# Reshaping a nanobody against a Thiohalophilus protein

Our target was a polyketide cyclase/dehydrase/lipid transport protein from Thiohalophilus.

Target sequence: MVACLCPAALHAGEILHSQVRRDGDHFLIHLQMQIDVPTNAVYRQLTDYDQLHRLSEVIVSSRVIDTQGERQRVEVISEGCVLVFCRRVTQVQIATSLGQGYIRLIDDPQQSDFHSGRTLWHIAPAGHGTRVTLSADLQPRFWVPPLIGTAIFKHKLLNESTTLINNLEQRAPDVP

Starting nanobody, numbered sequentially along the chain: EVQLVESGGGLVQAGGSLRLSCVASGIILDDFVFAWYRQPPGNERDWVATIFGSLTFYADSVKGRFTVSRDNAKNTLYLQMNSLEPEDTATYYCWDVDNKIWGQGTLVTVSS

Modelled complex:
Amino acid sequence: MVACLCPAALHAGEILHSQVRRDGDHFLIHLQMQIDVPTNAVYRQLTDYDQLHRLSEVIVSSRVIDTQGERQRVEVISEGCVLVFCRRVTQVQIATSLGQGYIRLIDDPQQSDFHSGRTLWHIAPAGHGTRVTLSADLQPRFWVPPLIGTAIFKHKLLNESTTLINNLEQRAPDVP
Amino acid sequence: EVQLVESGGGLVQAGGSLRLSCVASGIILDDFVFAWYRQPPGNERDWVATIFGSLTFYADSVKGRFTVSRDNAKNTLYLQMNSLEPEDTATYYCWDVDNKIWGQGTLVTVSS
Repeated sequence: MVACLCPAALHAGEILHSQVRRDGDHFLIHLQMQIDVPTNAVYRQLTDYDQLHRLSEVIVSSRVIDTQGERQRVEVISEGCVLVFCRRVTQVQIATSLGQGYIRLIDDPQQSDFHSGRTLWHIAPAGHGTRVTLSADLQPRFWVPPLIGTAIFKHKLLNESTTLINNLEQRAPDVP
Repeated sequence: EVQLVESGGGLVQAGGSLRLSCVASGIILDDFVFAWYRQPPGNERDWVATIFGSLTFYADSVKGRFTVSRDNAKNTLYLQMNSLEPEDTATYYCWDVDNKIWGQGTLVTVSS
């Protein structure tokens, strides 16, 4: 017998909010998700920087290339296509676990396809699962069409967010 | 070592506004993460808002009513609280996420 009395009891994660805005050549991203996975399992999967490709369909490779204390230098190579245009993006970031569910990522402009990048994750318990908030300010080195570029990024963000939620929920039993 | 001092709390009627300040004894940088928390009487500290460079985000309960900002030249963080409700009554703390340092708190009381 199955009783579903409440939408929150539907157990599937969901995107609560997503926004992509363009400010000059900066893209401001805000994403909020509810994930039906215990907070520690979400945190461990999102900080397993050598295995991020397992959470994404666009990440070709991810790896830690250097570690100094609480800082890890992480290289992520992604590839995504819009119609017939495909773009490979390399992002090297200094990831710092700040405690209380905060993870800060700062792009290295010398090794990234971004002039600048700031990303903050906040991973916290909420209800029977986890609330994940992502905020980013990214300045690509590559050209983005001025009228449709924001819509393209938002579409990609929604697709990747859905994939992330599904993978985090499917892989949670395998997390030690 | 950085120290944080909150001020601006007090008694205000429902629907009113207050601006809280958090002055840091050291230089604050855009790459540092700061947050506001509040502790209602008899309860645990709840997250309110976070600021990181130009990025800000808020708890659902305060979104649209509260605004966090910073003035790096004055080493000061602000929390502008509008449309206050009795449920906003709490001691408000600023928190330096990078250095793991709490301020001592400032009490806000919202009367009906």

All the structures were predicted, and the effect of each replacement was judged by calculation rather than measured.

## Mutant 1: Val33→Tyr + Phe52→Trp

We began with two enlargements. The binder's Val33, in CDR1, rested against the target's Leu98, Tyr102 and Leu120, while Phe52, in CDR2, covered the target's Arg104, Ile106 and Arg118 through Leu120.

The calculation strongly disfavored the pair. No reliable binding pose emerged; perhaps one or both larger rings lacked room against the target's strands.

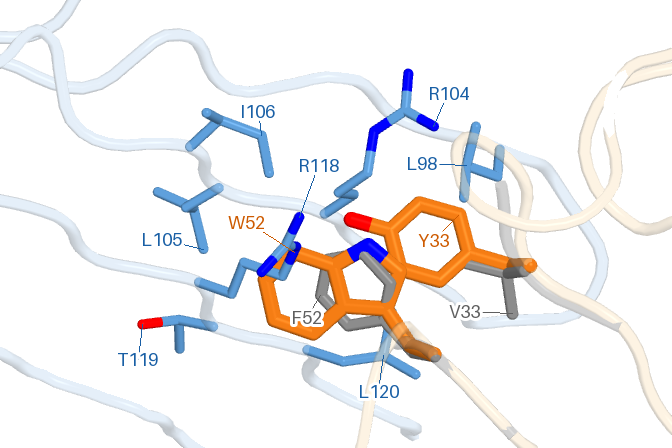
Val33→Tyr + Phe52→Trp laid onto the earlier pose, with old side chains gray, new ones orange, and target residues including Leu98, Arg104 and Leu120 blue. The close-ups each come from a single predicted structure, whose polar contacts are dashed; the description keeps to bonds found in a majority of the models.

## Mutant 2: Asp31→Tyr + Phe52→Glu

In CDR1, Asp31 had a salt bridge to the target's Arg118 and a backbone hydrogen bond to its Arg104. Here it became aromatic, while the Phe52 ring, touching those same arginines, became an acid.

Predicted binding fell sharply, and the nanobody could not be placed with confidence. Losing the salt bridge, the ring's packing or both may have been responsible.

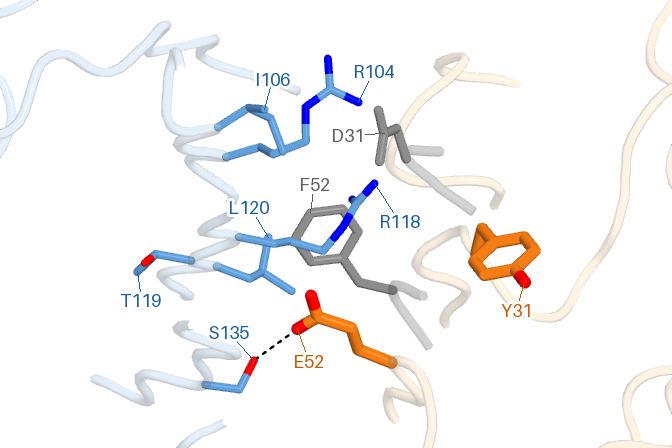
Asp31→Tyr + Phe52→Glu beside target Arg104, Ile106 and Arg118.

## Mutant 3: Phe57→Ile + Asp98→Tyr

Phe57, in CDR2, lay against the target's His30, Leu120, His122, Thr133 and Ser135. Over in CDR3, Asp98 formed a salt bridge with target Arg104.

The calculation was essentially indifferent, so the starting sequence remained our working design. Ile57 reached only Leu120 and Thr133 on the target, and Tyr98 settled against its Thr96 and Leu98. New packing may have offset what was lost.

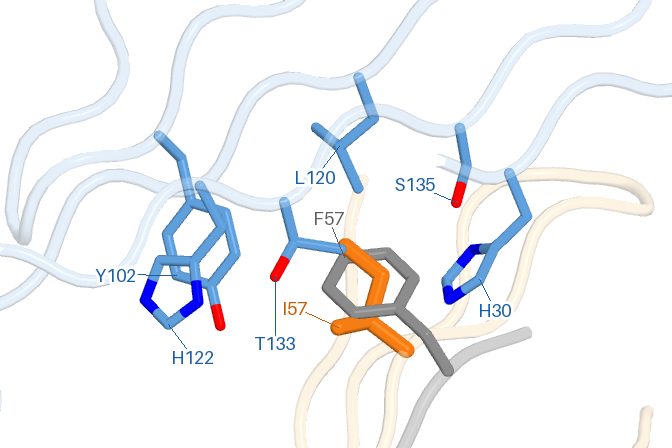
Phe57→Ile among target His30, Leu120, His122 and Thr133.

## Mutant 4: Val33→Met

Next came a single replacement, lengthening the valine that touched the target's Leu98, Tyr102 and Leu120.

It was predicted to diminish binding greatly, and gave no trustworthy pose. Both side chains are hydrophobic, so the likely problem was shape: a greasy patch need not have room for a longer chain.

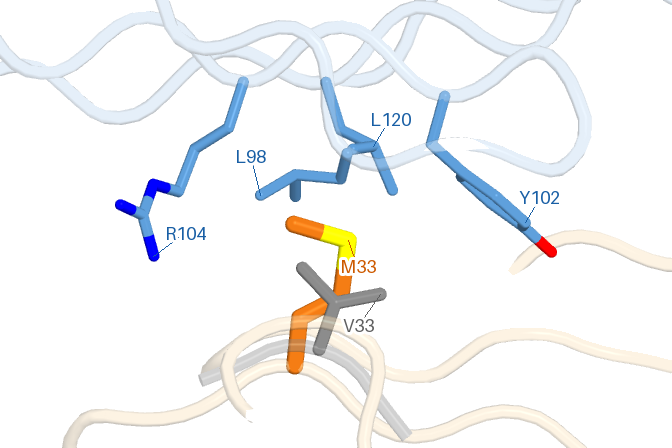
Val33→Met with target Leu98, Tyr102, Arg104 and Leu120.

## Mutant 5: Ala35→Gly + Asp98→Met

Ala35, in CDR1, only grazed the target's Tyr102. It lost its methyl group here, and Asp98 lost the charge that paired with target Arg104.

Predicted binding stayed about level, and neither replacement was kept. Gly35 made no lasting contact, while Met98 leaned on the target's Leu98 and Arg104, possibly substituting nonpolar contact for the salt bridge.

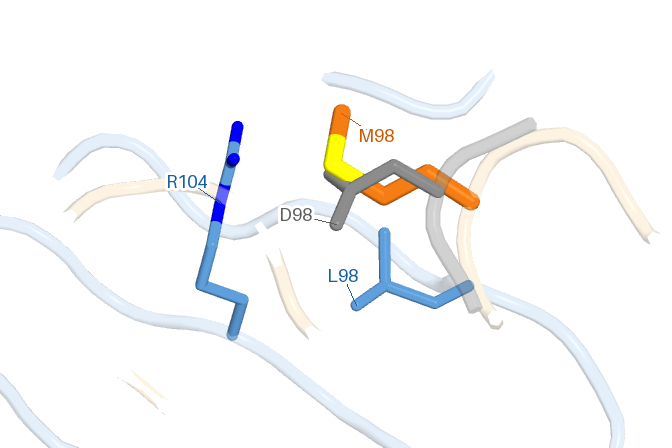
Asp98→Met next to target Leu98 and Arg104.

## Mutant 6: Ala35→Ser + Asp98→Asn

The same two residues, one brushing target Tyr102 and the other paired with target Arg104, now became neutral and polar.

The calculation showed no real preference, and the working design stood. Ser35 and Asn98 both made only glancing contact. With little replacing it, the Asp98 salt bridge looked dispensable in this setting.

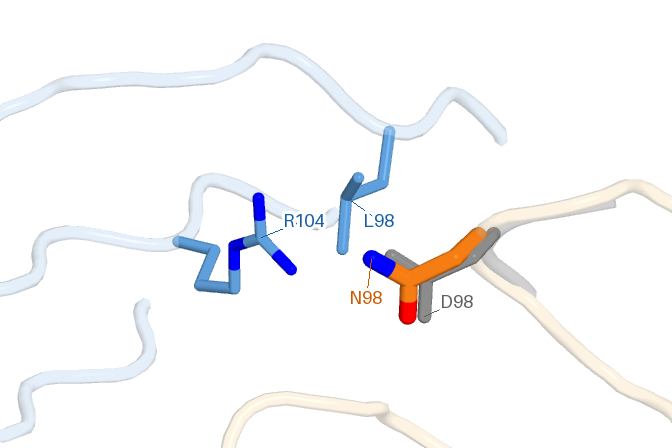
Asp98→Asn near target Leu98 and Arg104.

## Mutant 7: Val33→Asp + Ala35→Val

This mutant put a charge where Val33 met the target's Leu98, Tyr102 and Leu120, and added bulk where Ala35 skimmed that same tyrosine.

It was heavily disfavored by the calculation, with no dependable pose. Burying a carboxylate among hydrophobic groups is costly, which offered one explanation, although crowding by Val35 could also have contributed.

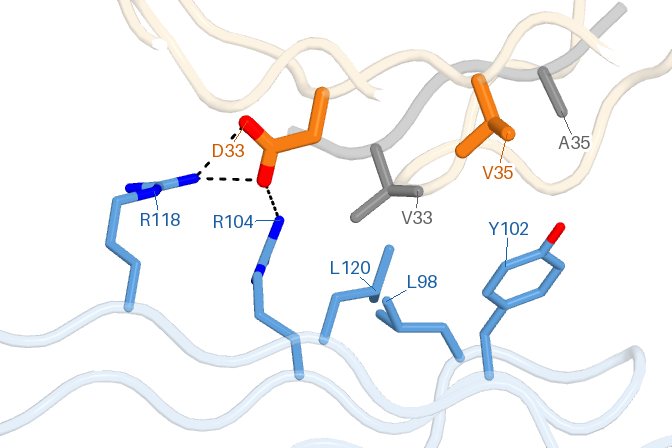
Val33→Asp + Ala35→Val with target Leu98, Tyr102 and Leu120.

## Mutant 8: Phe52→Asp + Ser54→Asp

Two acids entered CDR2. Phe52 had spanned the target's surface from Arg104 to Leu120, and Ser54 had hydrogen-bonded to its Asp137.

The pair was predicted to diminish binding. The nanobody shifted, Asp52 scarcely reached target Arg118 and Ser135, and Asp54 found no steady partner. Lost ring packing and repulsion from the target's Asp137 were both plausible causes.

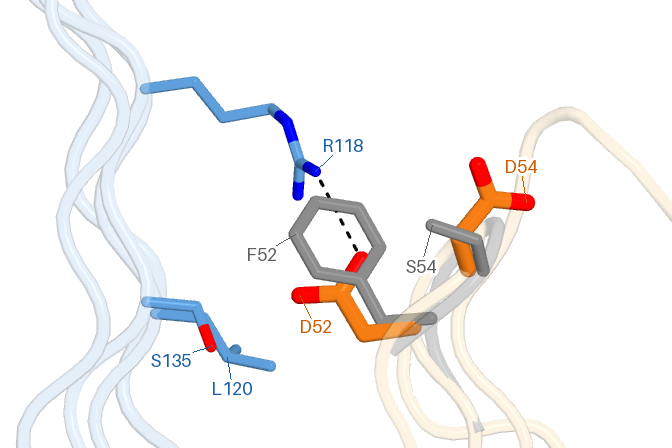
Phe52→Asp + Ser54→Asp near target Arg118, Leu120 and Ser135, with the old binder laid onto the new pose.

## Mutant 9: Lys100→Arg

The binder's Lys100, in CDR3, donated a hydrogen bond to the backbone of target Leu98. Arginine preserved its positive charge.

Computed binding was practically unchanged, so lysine stayed. Arg100 made the same backbone bond, which probably explained the tie.

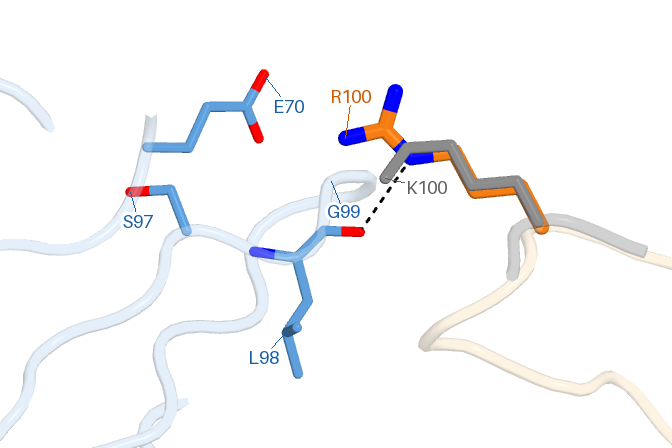
Lys100→Arg alongside target Glu70, Ser97 and Leu98.

## Mutant 10: Phe32→Tyr + Val33→Tyr

Back in CDR1, Phe32 lightly touched the target's Arg104, and Val33 sat on its Leu98, Tyr102 and Leu120.

The calculation disfavored the two tyrosines. Tyr32 met target Arg118 and Tyr33 met target Arg104, but the binder moved, and its Asp31 lost its bonds to both arginines. The new contacts apparently did not repay that disruption.

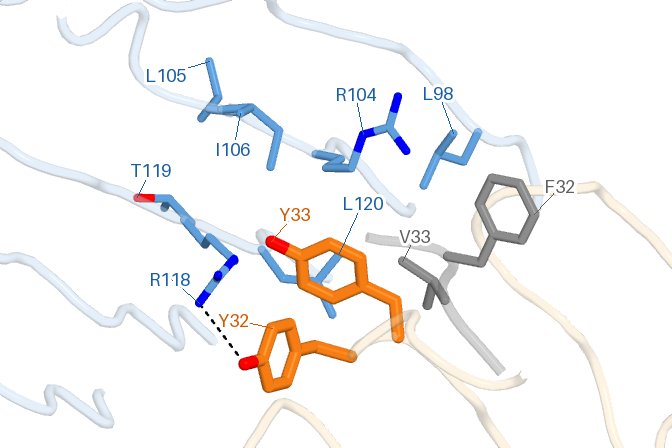
Phe32→Tyr + Val33→Tyr with target Leu98, Arg104, Arg118 and Leu120.

## Mutant 11: Asp31→Ser + Val33→Gly

Here two residues shrank: Asp31, the partner of target Arg104 and Arg118, and Val33, on the hydrophobic patch around target Tyr102.

Binding was predicted to diminish. In an altered pose, Ser31 hardly reached Arg118 and Gly33 held no stable contact. Giving up a salt bridge and nonpolar packing together probably left CDR1 poorly anchored.

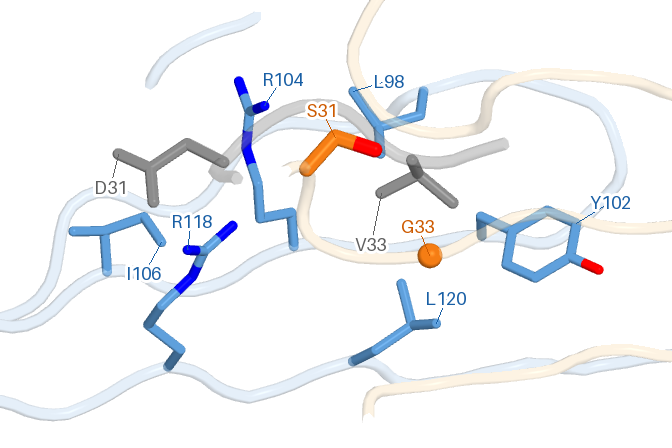
Asp31→Ser + Val33→Gly facing target Tyr102, Arg104 and Arg118.

## Mutant 12: Phe57→Tyr + Lys100→Arg

Phe57, whose target neighbors included His30, His122 and Thr133, gained a hydroxyl. Lys100, bonded to the backbone of target Leu98, became arginine.

The calculation favored this mutant, and it became the working design. Tyr57 kept those three neighbors and hydrogen-bonded to His122. Arg100 formed a salt bridge with target Glu70 and lay against Leu98. Since arginine alone had made no difference, the gain probably came from the tyrosine or from the two acting together.

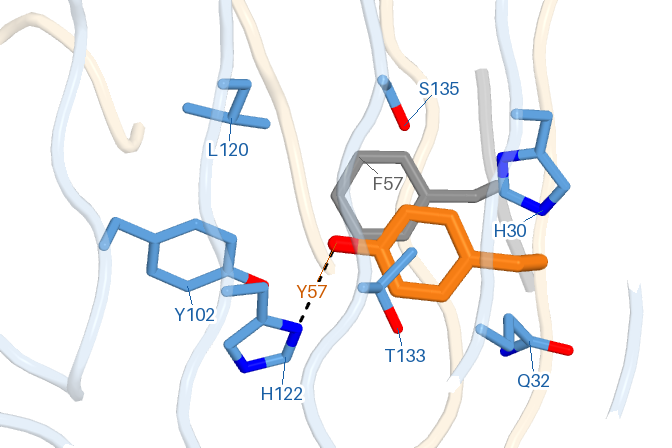
Phe57→Tyr surrounded by target His30, His122 and Thr133.

## Mutant 13: Phe52→Arg

In our new working design, Phe52 contacted the target's Arg118, Leu120, Ser135 and Ala136. The replacement thus brought one positive charge toward another.

It was predicted to boost binding and was carried forward. Arg52 hydrogen-bonded to the target backbone at Arg118 and Ser135, and also to the Ser135 side chain. Those bonds seemingly outweighed the repulsion. Acids here, each tried with another replacement, had fared poorly, so a nearby charge alone was a weak guide.

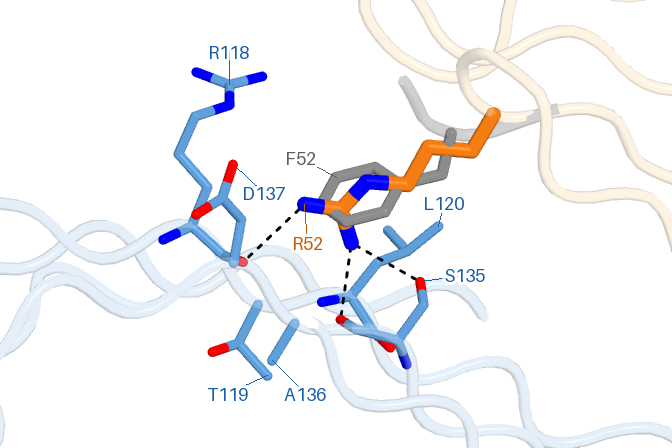
Phe52→Arg beside target Arg118, Leu120 and Ser135.

## Mutant 14: Tyr57→Arg + Arg100→Phe

Tyr57 was bonded to target His122 and touched Thr133. Arg100 engaged the target's Glu70, Leu98 and the backbone of Ser97. In effect, ring and charge traded places.

The swap was strongly disfavored by the calculation and was dropped. Without a credible pose we had no new contacts to read, but phenylalanine could supply none of Arg100's polar bonds, and arginine may have fitted the tyrosine's site badly.

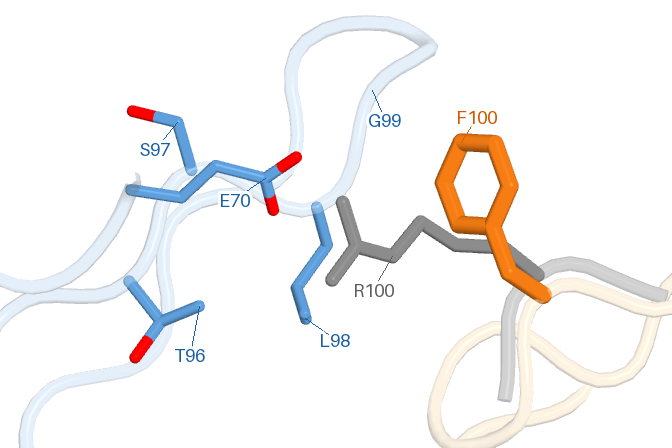
Arg100→Phe laid onto the earlier pose, near target Glu70, Ser97 and Leu98.

## Mutant 15: Val33→Ala + Leu55→Phe

By now Val33 packed against only Leu120 of the target, and Leu55, in CDR2, against only its His30.

Together, the replacements were predicted to boost binding, and both joined the working design. Phe55 spread across the target's His30, Thr133 and Ser135. Ala33 merely brushed Leu120, while the binder's Asp31 and Phe32 closed onto target Arg118, with Asp31 forming a salt bridge. The broader ring may have covered the strands better, and alanine may have let CDR1 settle, but this mutant could not separate the two.

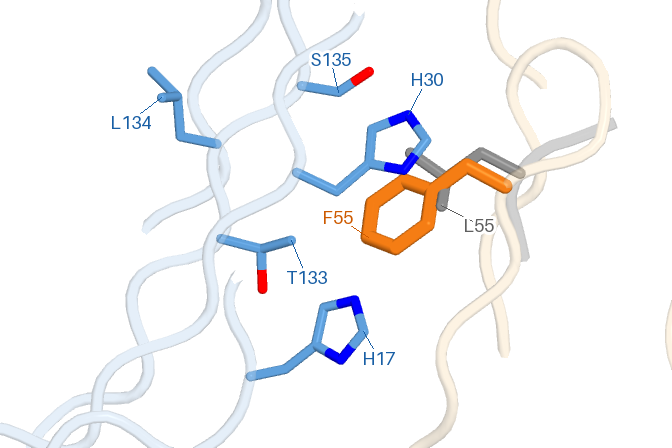
Leu55→Phe with target His30, Thr133 and Ser135.

## Mutant 16: Phe55→Leu + Tyr57→Phe

Two CDR2 positions returned to their starting residues. Phe55 had covered target His30, Thr133 and Ser135, and Tyr57 had hydrogen-bonded to target His122.

Predicted binding dropped steeply, so the working design was retained. Leu55 touched only His30, and Phe57 touched His30 and Thr133 with no bond to His122. The size of the loss suggested that the design depended heavily on this patch.

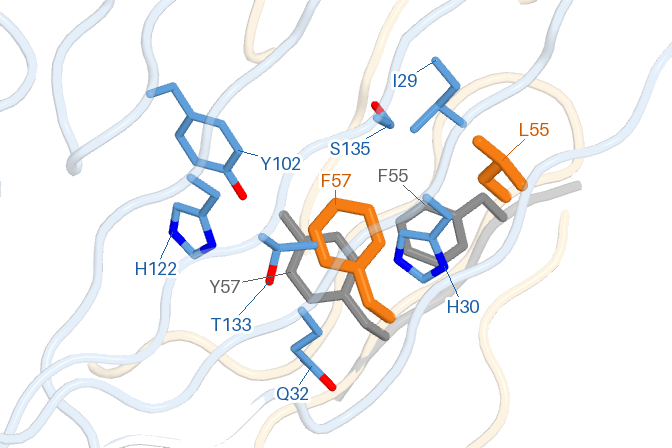
Phe55→Leu + Tyr57→Phe opposite target His30, His122, Thr133 and Ser135.

## Mutant 17: Arg52→Tyr + Phe55→Arg

Arg52 held the target backbone at Arg118 and Ser135, while Phe55 lay over the target's His30, Thr133 and Ser135.

The calculation disfavored replacing them, and both stayed. Tyr52 hydrogen-bonded to target Arg104 and Arg55 to target Gln19, but the binder's Asp31 lost its salt bridge. The new bonds were apparently worth less than the network and packing they displaced.

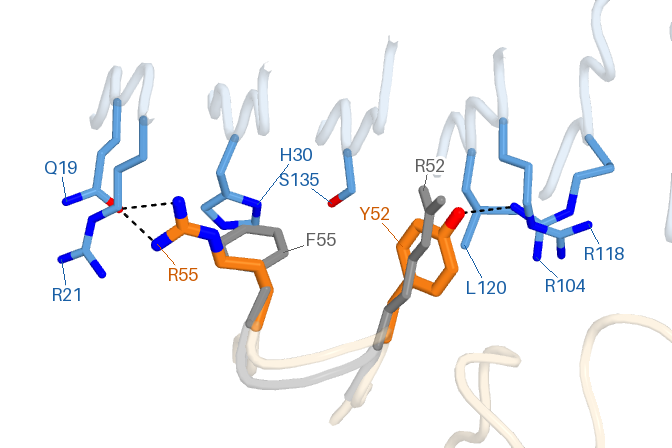
Arg52→Tyr + Phe55→Arg among target Gln19, His30, Arg104 and Ser135.

## Mutant 18: Phe55→Ser

Here the ring resting on the target's His30, Thr133 and Ser135 gave way to a small polar side chain.

This was predicted to diminish binding severely, and no convincing pose remained. As a lone replacement, it tied the loss to position 55, most likely because serine was too small to cover that surface.

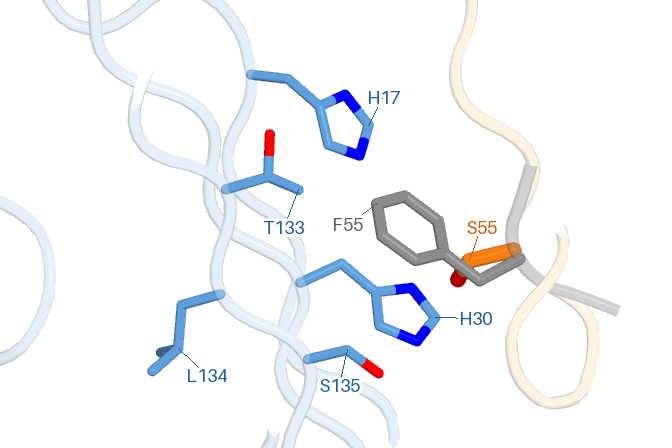
Phe55→Ser laid onto the earlier pose, with target His30, Thr133 and Ser135.

## The resulting design and what the target asked for

The best design was mutant 15, carrying Val33→Ala + Phe52→Arg + Leu55→Phe + Phe57→Tyr + Lys100→Arg. The calculation favored it over the start by a wide margin, and its interface was predicted with confidence.

Final sequence: EVQLVESGGGLVQAGGSLRLSCVASGIILDDFAFAWYRQPPGNERDWVATIRGSFTYYADSVKGRFTVSRDNAKNTLYLQMNSLEPEDTATYYCWDVDNRIWGQGTLVTVSS

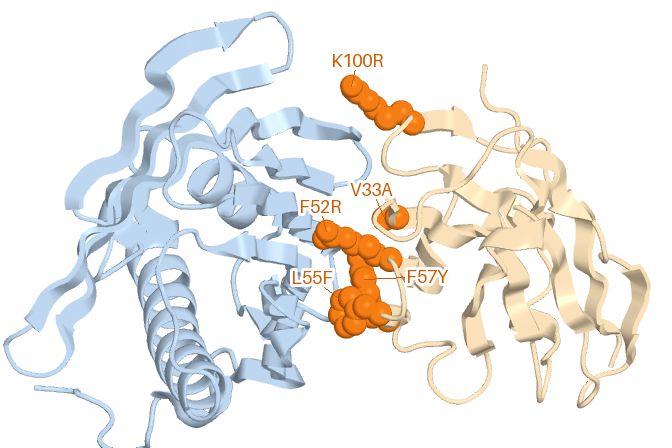
The whole final complex, with the target pale blue, the binder pale orange and side chains that differ from the start as orange spheres.

So what did the predictions favor? Above all, they favored a CDR2 that combined packing with hydrogen bonds along the target's strands: arginine at 52 reaching the backbone of Arg118 and Ser135, phenylalanine at 55 covering His30, Thr133 and Ser135, and tyrosine at 57 bonding to His122.

Around that center, the favored design matched charges. Its Arg100 paired with target Glu70, Asp31 with target Arg118, and the unvaried Asp60 with target Arg131. Asp98 paired with target Arg104 and Arg118, although it had been replaceable in the starting design. Binder position 33 did best with a small nonpolar residue, valine or alanine.

As for what to avoid, the predictions argued most directly against methionine at 33 and serine at 55. From paired replacements, and so less certainly, they also argued against tyrosine, aspartate or glycine at 33, acids at 52, and giving up Tyr57 and Arg100 together.